Antibody Fv design against a FeoA-like protein

The target was a ferrous iron transporter FeoA-like domain-containing protein from Gammaproteobacteria.

Target sequence: MKTQNITQAFPLAMASQGEWVKIDRVVGGKNLFKRLIAMGLIEETELQVLQRQKGNGIVVARGETRLALGIGMANKIMVVPIEEN

Starting Fv, numbered sequentially along each chain: VH: DVQLQESGPSLVKPSQTLSLTCSVTGDLIAEYENSWIRKFPGNRLEYMGFVDYDGSTGYNPSLKSRISITRDTSKNQYYLDLNSVTTEDTATYYCANIKGRYWGQGTLVTVSA VL: DIVLTQSPATLSVTPGNSVSLSCRASQSVDLFLHWYQQKSHESPRLLIKYAKFLSSGIPSRFSGSGSGTDFTLSINSVETEDFGMYFCQQDDDLPPTFGGGTKLEIK

Predicted starting complex, target first:
């Protein structure tokens, strides 16, 4: 098994399709954070990357909810990898 | 999982500096915000301040000239120094991180002559 | 500083009944309101983040609602393990501040 420093966060935009991640923090201003809170994308939220959209977007699952995120937003959501549920 | 443990003296004399250490295991302190909170007798909680992942700090204005929060990332520890204490600083001191997701057990510090 | 006023100060309840705890902010804190539980001799435990989102490992009988200045923590069918202090906390404006707490006790 590969050893990984699970405390090192990386942008959600860089997560691989199928990968399970947990939100570590959000980088950006309060207005962005308010939008993310409204989508349920806050610290410790677990997501699965469902697909990487053509162009610059990403689709994630939060539980049974599917969320489409533009690349700008996905670059500001810092995540760490987690084990599949 | 992340674990936090406060350490330091339980008794401090007025006018001295209260110094506490938070030792963190299970994650690196350089990755997230690390904070100090205290609870006074009578169940009043006060946010004291933080040191963030980039080393920047923020302090409660009520404590400004008296408080310093520092860290040593090589030891995975962060510290509270509170200068010129009075009996009104008697409280249980907690370290916490990840916006309150993880807390230490708390340490009672009594300021008394 | 933003003042958070919690009511009631003490709430007596028979296990199995439901309760609601109030937190009112002196100015809008949007959704930046969090709820903590603290039992005797324990550290605070984060229950609800951003007014309405359950923290990891928190039972679904806890729920939060509100925005702006008026917030509610609800406990559906209180269990004996739920007795203790409950605090709201805001971090919309510096410094972060806590409410005075509500003591939930057995009737």
């Amino acid at each position: 098994m590969k050893t990984q420093n699970i405390t090192q966060a990386f942008p959600l935009a860089m997560a691989s399709q199928g990968e399970w991640v947990k939100i570590d923090r959000v980088v950006g201003g309060k207005n962005l954070f308010k939008r993310l809170i409204a989508m349920g994308l806050i610290e410790e939220t677990e997501l699965q990357v469902l697909q990487r959209q053509k162009g610059n977007g990403i689709v994630v699952a939060r539980g049974e909810t599917r969320l489409a995120l533009g690349i700008g937003m996905a670059n500001k959501i810092m995540v760490v990898p987690i084990e599949e549920n | 999982d992340v674990q936090l443990q406060e350490s330091g003296p339980s008794l401090v004399k007025p006018s001295q500096t209260l110094s506490l250490t938070c030792s963190v295991t299970g994650d690196l302190i350089a990755e997230y915000e690390n904070s100090w909170i205290r609870k006074f007798p009578g169940n009043r909680l006060e946010y004291m301040g933080f040191v963030d992942y980039d080393g920047s700090t923020g302090y409660n204005p009520s404590l400004k000239s008296r408080i310093s929060i520092t860290r040593d990332t090589s030891k995975n520890q962060y510290y509270l120094d509170l200068n010129s204490v009075t009996t009104e600083d008697t409280a249980t001191y907690y370290c916490a991180n990840i916006k309150g997701r993880y807390w230490g057990q708390g340490t009672l510090v009594t300021v008394s002559a | 500083d933003i003042v958070l006023t919690q009511s009631p100060a003490t709430l007596s309840v028979t296990p199995g009944n439901s309760v609601s705890l109030s937190c009112r902010a002196s100015q809008s804190v949007d959704l930046f309101l969090h709820w903590y539980q603290q039992k005797s001799h324990e550290s605070p435990r984060l229950l609800i983040k951003y007014a309405k989102f359950l923290s990891s490992g928190i039972p679904s009988r806890f729920s939060g609602s509100g925005s702006g200045t008026d917030f509610t923590l609800s406990i559906n069918s209180v269990e004996t393990e739920d007795f203790g202090m409950y605090f709201c906390q805001q971090d919309d404006d510096l410094p972060p501040t806590f409410g005075g707490g509500t003591k939930l006790e057995i009737k």

Every structure and every judgment of binding here came from prediction, and none was measured.

Step 1 made VL K49→Y and VL F53→Y. K49 had rested against target I42 and hydrogen-bonded to the E43 backbone, while F53 had covered target I37, G40 and I42. The variant scored below the starting design, which remained the template. It could not be placed reliably on the target, so no contacts could explain the loss.

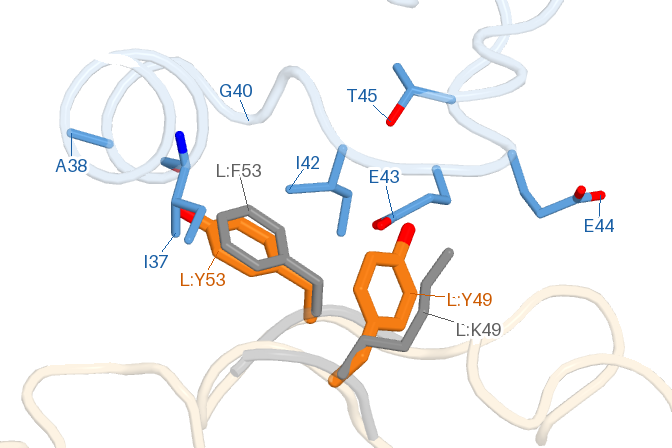
VL K49→Y and F53→Y, laid onto the earlier pose near target I37, G40, I42 and E43, with old side chains gray, new ones orange and target residues blue. Throughout, dashed lines are the polar contacts of just the one model drawn; the text follows the consensus of the predictions, so the two can differ.

Step 2 made VH I98→R in CDR-H3, where the isoleucine had held no steady target contact. This scored above the template and replaced it. The arginine only grazed target D24, but a positive charge near that acidic strand residue was probably favorable.

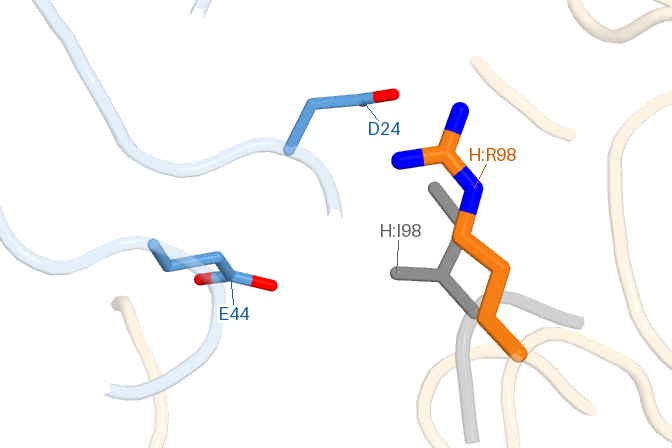
VH I98→R with target D24 and E44.

Step 3 paired VH D27→N with VH R98→H. D27 had made a backbone hydrogen bond to target Q4, and R98 had brushed target D24. The pair scored about level with the template and was not kept. N27 lightly touched target I6, H98 lay against target D24 and hydrogen-bonded to its backbone, and VH E31 gained a backbone hydrogen bond to target R25. These bonds may have offset what was removed.

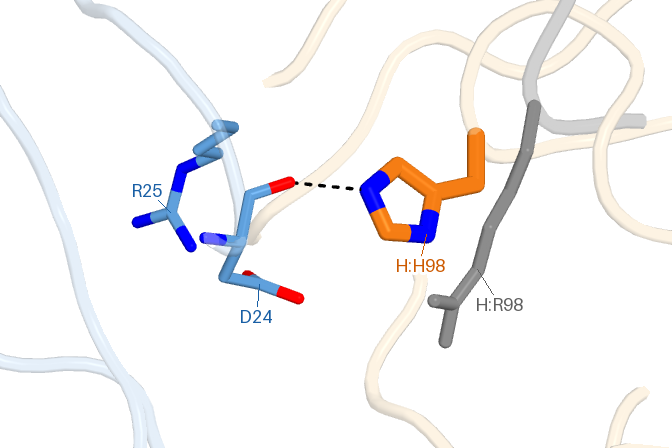
VH R98→H with target D24 and R25.

Step 4 combined VH G58→Y, at a position without steady target contact, and VL D30→W, whose aspartate had formed a salt bridge with target K34. Scoring far above the template, this became the new one. W30 lay across K34 and I37 on the target helix, while Y58 found no lasting contact. The broad ring plausibly buried more nonpolar surface, though the step did not separate the mutations.

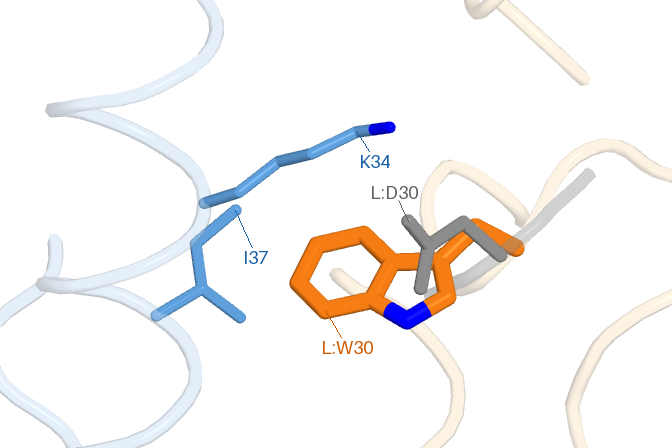
VL D30→W with target K34 and I37.

Step 5 introduced VH L28→I and VL Y50→W. L28 had grazed target Q8; Y50 had nestled among target F33, I37, I42 and E43 and hydrogen-bonded to E43. The score fell far below the template's. I28 met target I6, and W50 kept the tyrosine's neighbors but lost its hydrogen bond. The missing hydroxyl or extra bulk was a likely cause, although I28 could have contributed.

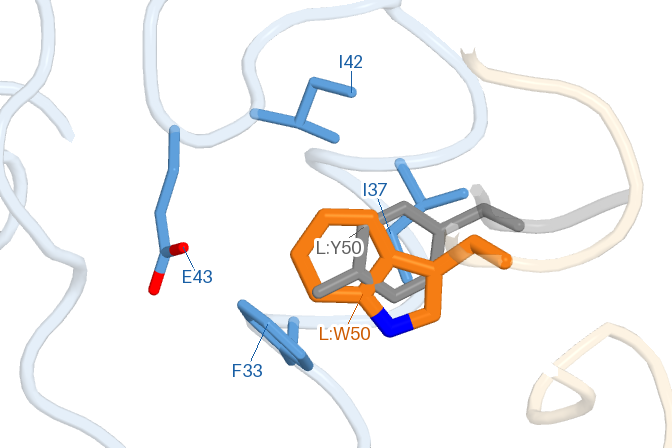
VL Y50→W with target F33, I37, I42 and E43.

Step 6 made VL W30→E alone, replacing the ring that had covered target K34 and I37. It scored below the template. The glutamate formed a salt bridge with K34 but left I37, suggesting that nonpolar coverage mattered more here than charge pairing.

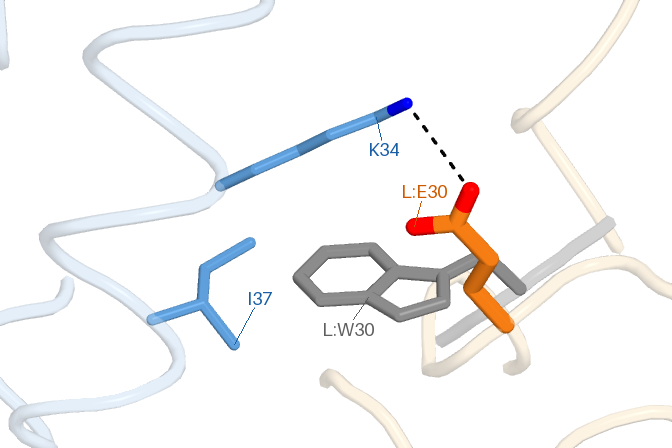
VL W30→E with target K34 and I37.

Step 7 tried VH L28→N and VH R98→K. L28 had brushed target Q8, and R98 by now formed a salt bridge with target D24. The score hardly moved, and the template stayed. N28 rested on target I6 and K98 preserved the bridge, so either positive side chain appeared to serve.

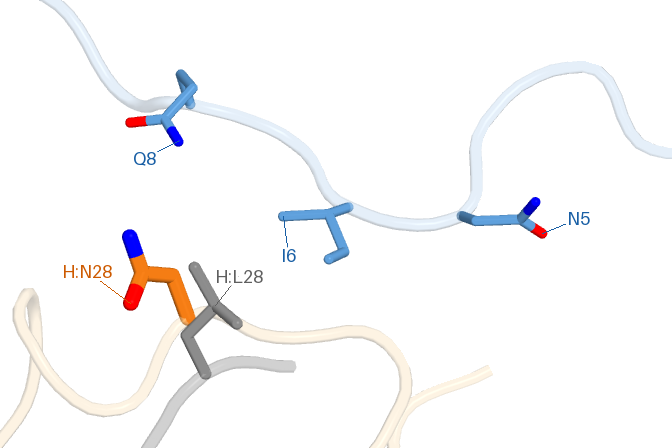
VH L28→N with target N5, I6 and Q8.

Step 8 made VH Y32→R in CDR-H1, where the tyrosine had leaned on target D24 and hydrogen-bonded to it. The variant roughly tied with the template and was set aside. R32 formed a salt bridge with D24, and VH K99 came against target E43. However, R32 also approached target R25, whose like charge may have cancelled the gain.

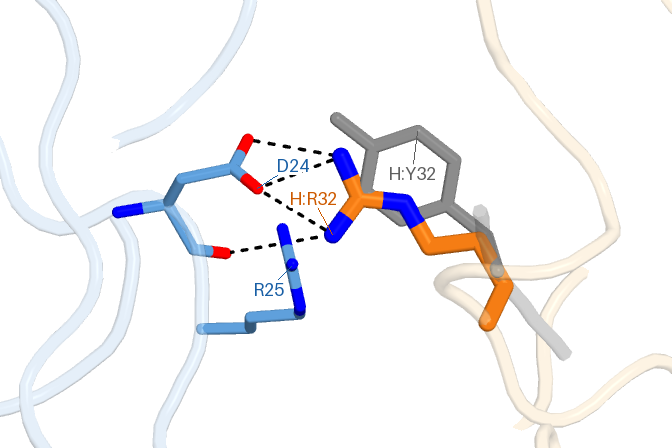
VH Y32→R with target D24 and R25.

Step 9 combined VH L28→V, VH R101→Q and VL D92→S. L28 had grazed target Q8, while R101 and D92 had formed salt bridges with target E44 and K30, respectively. Together they scored far below the template. V28 touched target I6, Q101 lost steady contact, and S92 retained only the backbone hydrogen bond to K30. The lost charge pairs probably mattered, in unknown proportions.

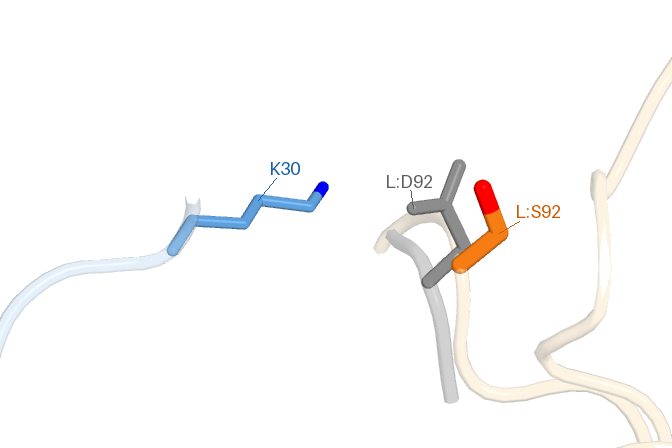
VL D92→S with target K30.

Step 10 made VL F32→M, Y50→S and S56→D. F32 had contacted target K30, F33, K34 and I37, Y50 had held target F33, I37, I42 and E43, and S56 had skimmed target E44. The result scored far below the template. M32 retained only F33, and S50 only I37. D56 bridged to target K22 and made a backbone hydrogen bond to E44, though close to its like charge; VL D92 gained a bridge to target K34. These polar gains apparently could not replace the aromatic packing.

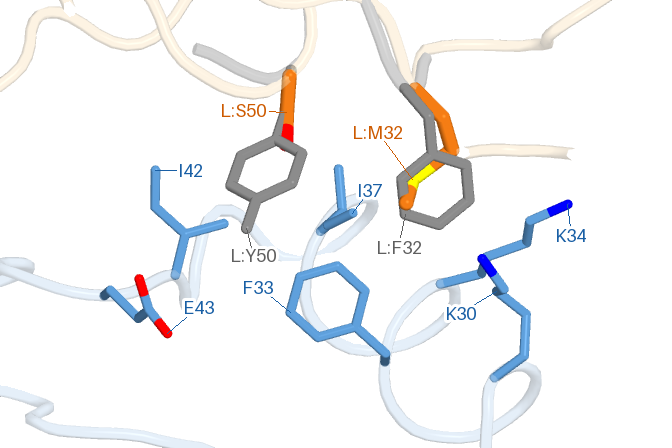
VL F32→M and Y50→S with target K30, F33, K34, I37, I42 and E43.

Step 11 made VH R98→N, replacing the salt-bridge partner of target D24. This single mutation scored far below the template. N98 merely brushed target E43, the pose shifted, and VH R101 lost its bridge to target E44. A polar hold on D24, which arginine, lysine and histidine had each offered, seemed to help position CDR-H3.

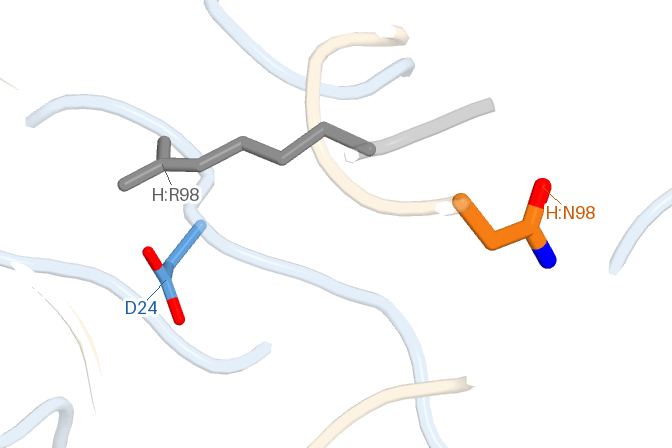
VH R98→N with target D24.

Step 12 brought together VH L28→Q, VL F32→E and VL Y50→S. L28 had lightly touched target Q8, while the aromatics had shared target F33 and I37 and reached their neighbors. The variant scored far below the template and yielded no trustworthy pose. Polar side chains probably suited that hydrophobic patch poorly, but no contacts were available to confirm it.

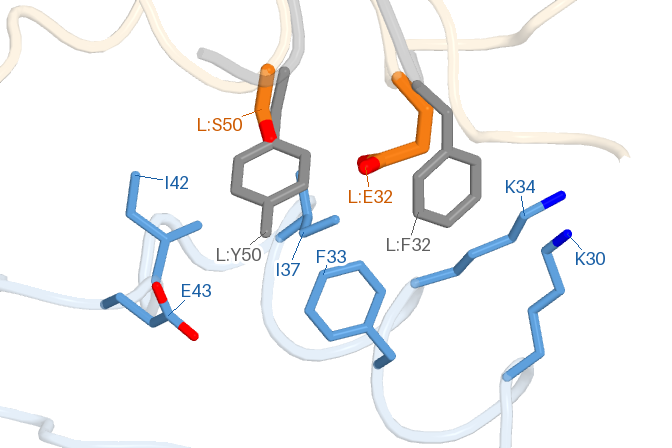
VL F32→E and Y50→S with target K30, F33, K34, I37, I42 and E43.

Step 13 made VH Y32→R, S56→D and G100→L. Y32 had hydrogen-bonded to target D24, and the others had lacked steady contacts. The combination scored above the template and was carried forward. R32 again bridged to D24 near target R25, D56 and L100 made no lasting contact, and VH K99 gained a salt bridge with target E43. Since Y32→R alone had tied, D56 or L100 may have helped indirectly, perhaps by repositioning K99.

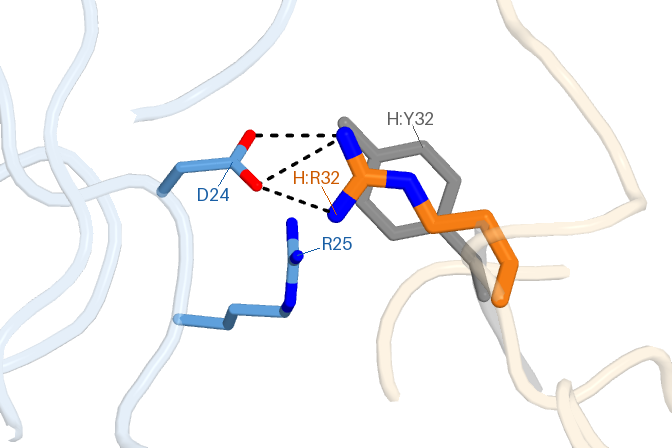
VH Y32→R with target D24 and R25.

Step 14 tried VH R98→W, VL W30→D and VL F32→W. R98 had bridged to target D24, W30 had covered target K34 and I37, and F32 had touched these along with target K30 and F33. The score landed far below the template's. W98 met D24 without a charge pair, D30 bridged to K34 but lost I37, and W32 lost K34. VL F53 gained contact with I37, apparently too little to offset the combined losses.

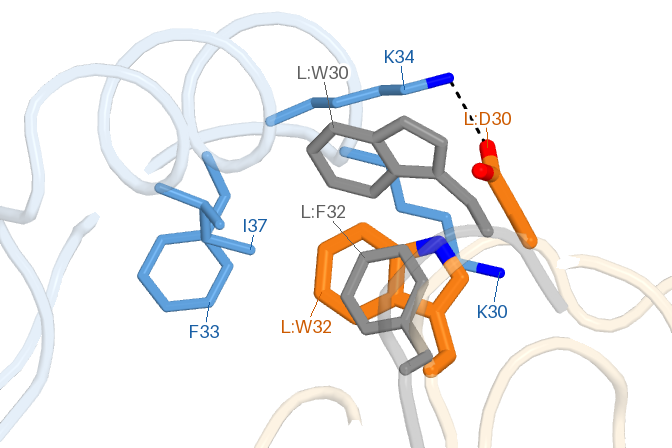
VL F32→W and W30→D with target K30, F33, K34 and I37.

Step 15 made VH L28→F, where the leucine now rested on target I6. It scored about even with the template, which was retained. F28 reached both I6 and Q8 on this target loop, suggesting that extra packing there added little.

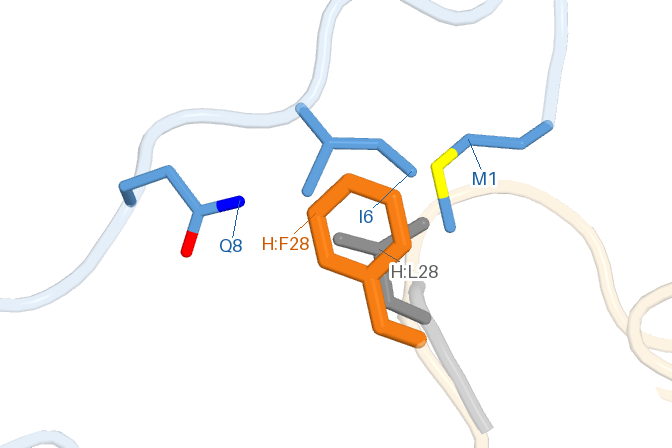
VH L28→F with target M1, I6 and Q8.

Step 16 combined VH L28→S, VL W30→D and VL D92→F. L28 had touched target I6, W30 had covered target K34 and I37, and D92 had bridged to target K30. This set scored far below the template. S28 still met I6, and D30 again traded I37 for a bridge to K34. F92 lay against K30 and kept the backbone hydrogen bond, but lost the charge pair. The VL mutations were the likelier causes, though neither was isolated.

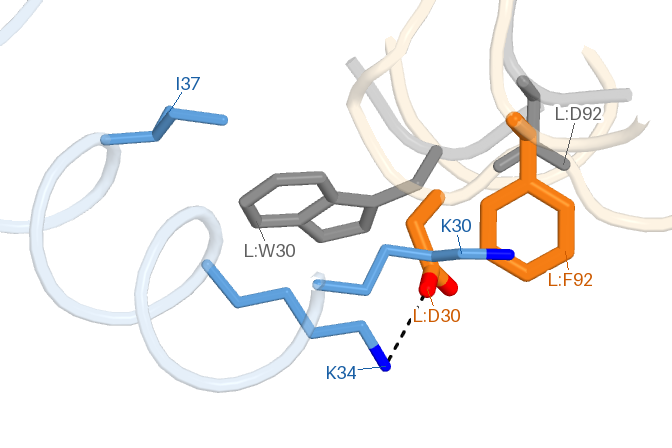
VL W30→D and D92→F with target K30, K34 and I37.

Step 17 made VH L28→F, VH Y102→R and VL L31→T. L28 had rested on target I6, while Y102 and L31 had just grazed target E44 and I37, respectively. The variant scored far below the template. F28 reached target I6 and Q8, T31 still skimmed I37, and R102 bridged to E44, but VH K99 lost its bridge to target E43. That exchange may have hurt, although the contacts did not clearly explain so large a drop.

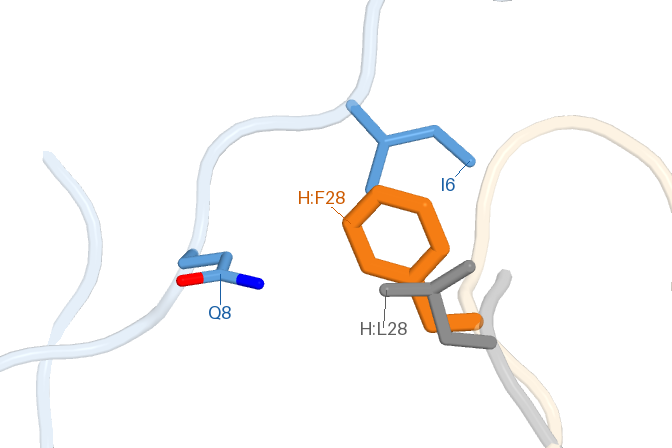
VH L28→F with target I6 and Q8.

The best design was the template from step 13, which scored far above the start and had a confidently predicted interface. It carried VH Y32→R, S56→D, G58→Y, I98→R and G100→L, together with VL D30→W.

Final Fv: VH: DVQLQESGPSLVKPSQTLSLTCSVTGDLIAERENSWIRKFPGNRLEYMGFVDYDGDTYYNPSLKSRISITRDTSKNQYYLDLNSVTTEDTATYYCANRKLRYWGQGTLVTVSA VL: DIVLTQSPATLSVTPGNSVSLSCRASQSVWLFLHWYQQKSHESPRLLIKYAKFLSSGIPSRFSGSGSGTDFTLSINSVETEDFGMYFCQQDDDLPPTFGGGTKLEIK

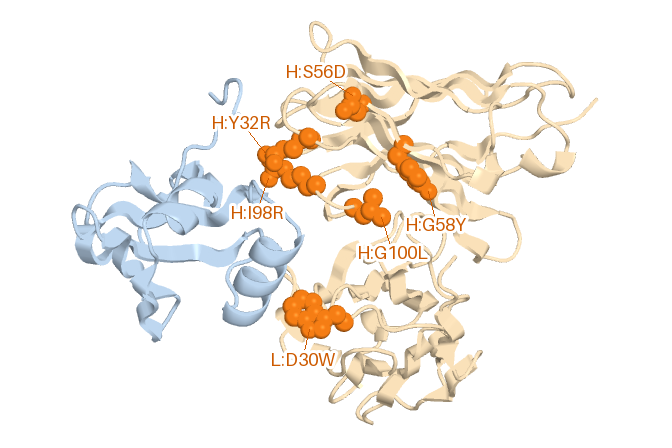
The final complex, with the target pale blue, the binder pale orange and side chains differing from the start as orange spheres.

The predictions favored aromatic VL side chains over the target's hydrophobic patch: W30 across target K34 and I37, F32 along the helix around target F33, and Y50 against target F33, I37 and I42 with a hydrogen bond to E43. VL K49 and F53, beside target I42, fared better than a pair of tyrosines. Around this patch, the predictions favored complementary charges: VL D92 for target K30, arginine or lysine at VH 98 for target D24 (histidine tied in an earlier template), and VH K99 and R101 for target E43 and E44. VH 32 accepted tyrosine or arginine, and VH 28 appeared tolerant.

The clearest things to avoid for predicted binding were an acidic residue at VL 30 and asparagine at VH 98. Replacing VL F32 or Y50, even with tryptophan, or removing the charge of VL D92 or VH R101 was also disfavored, although those mutations were only seen alongside others.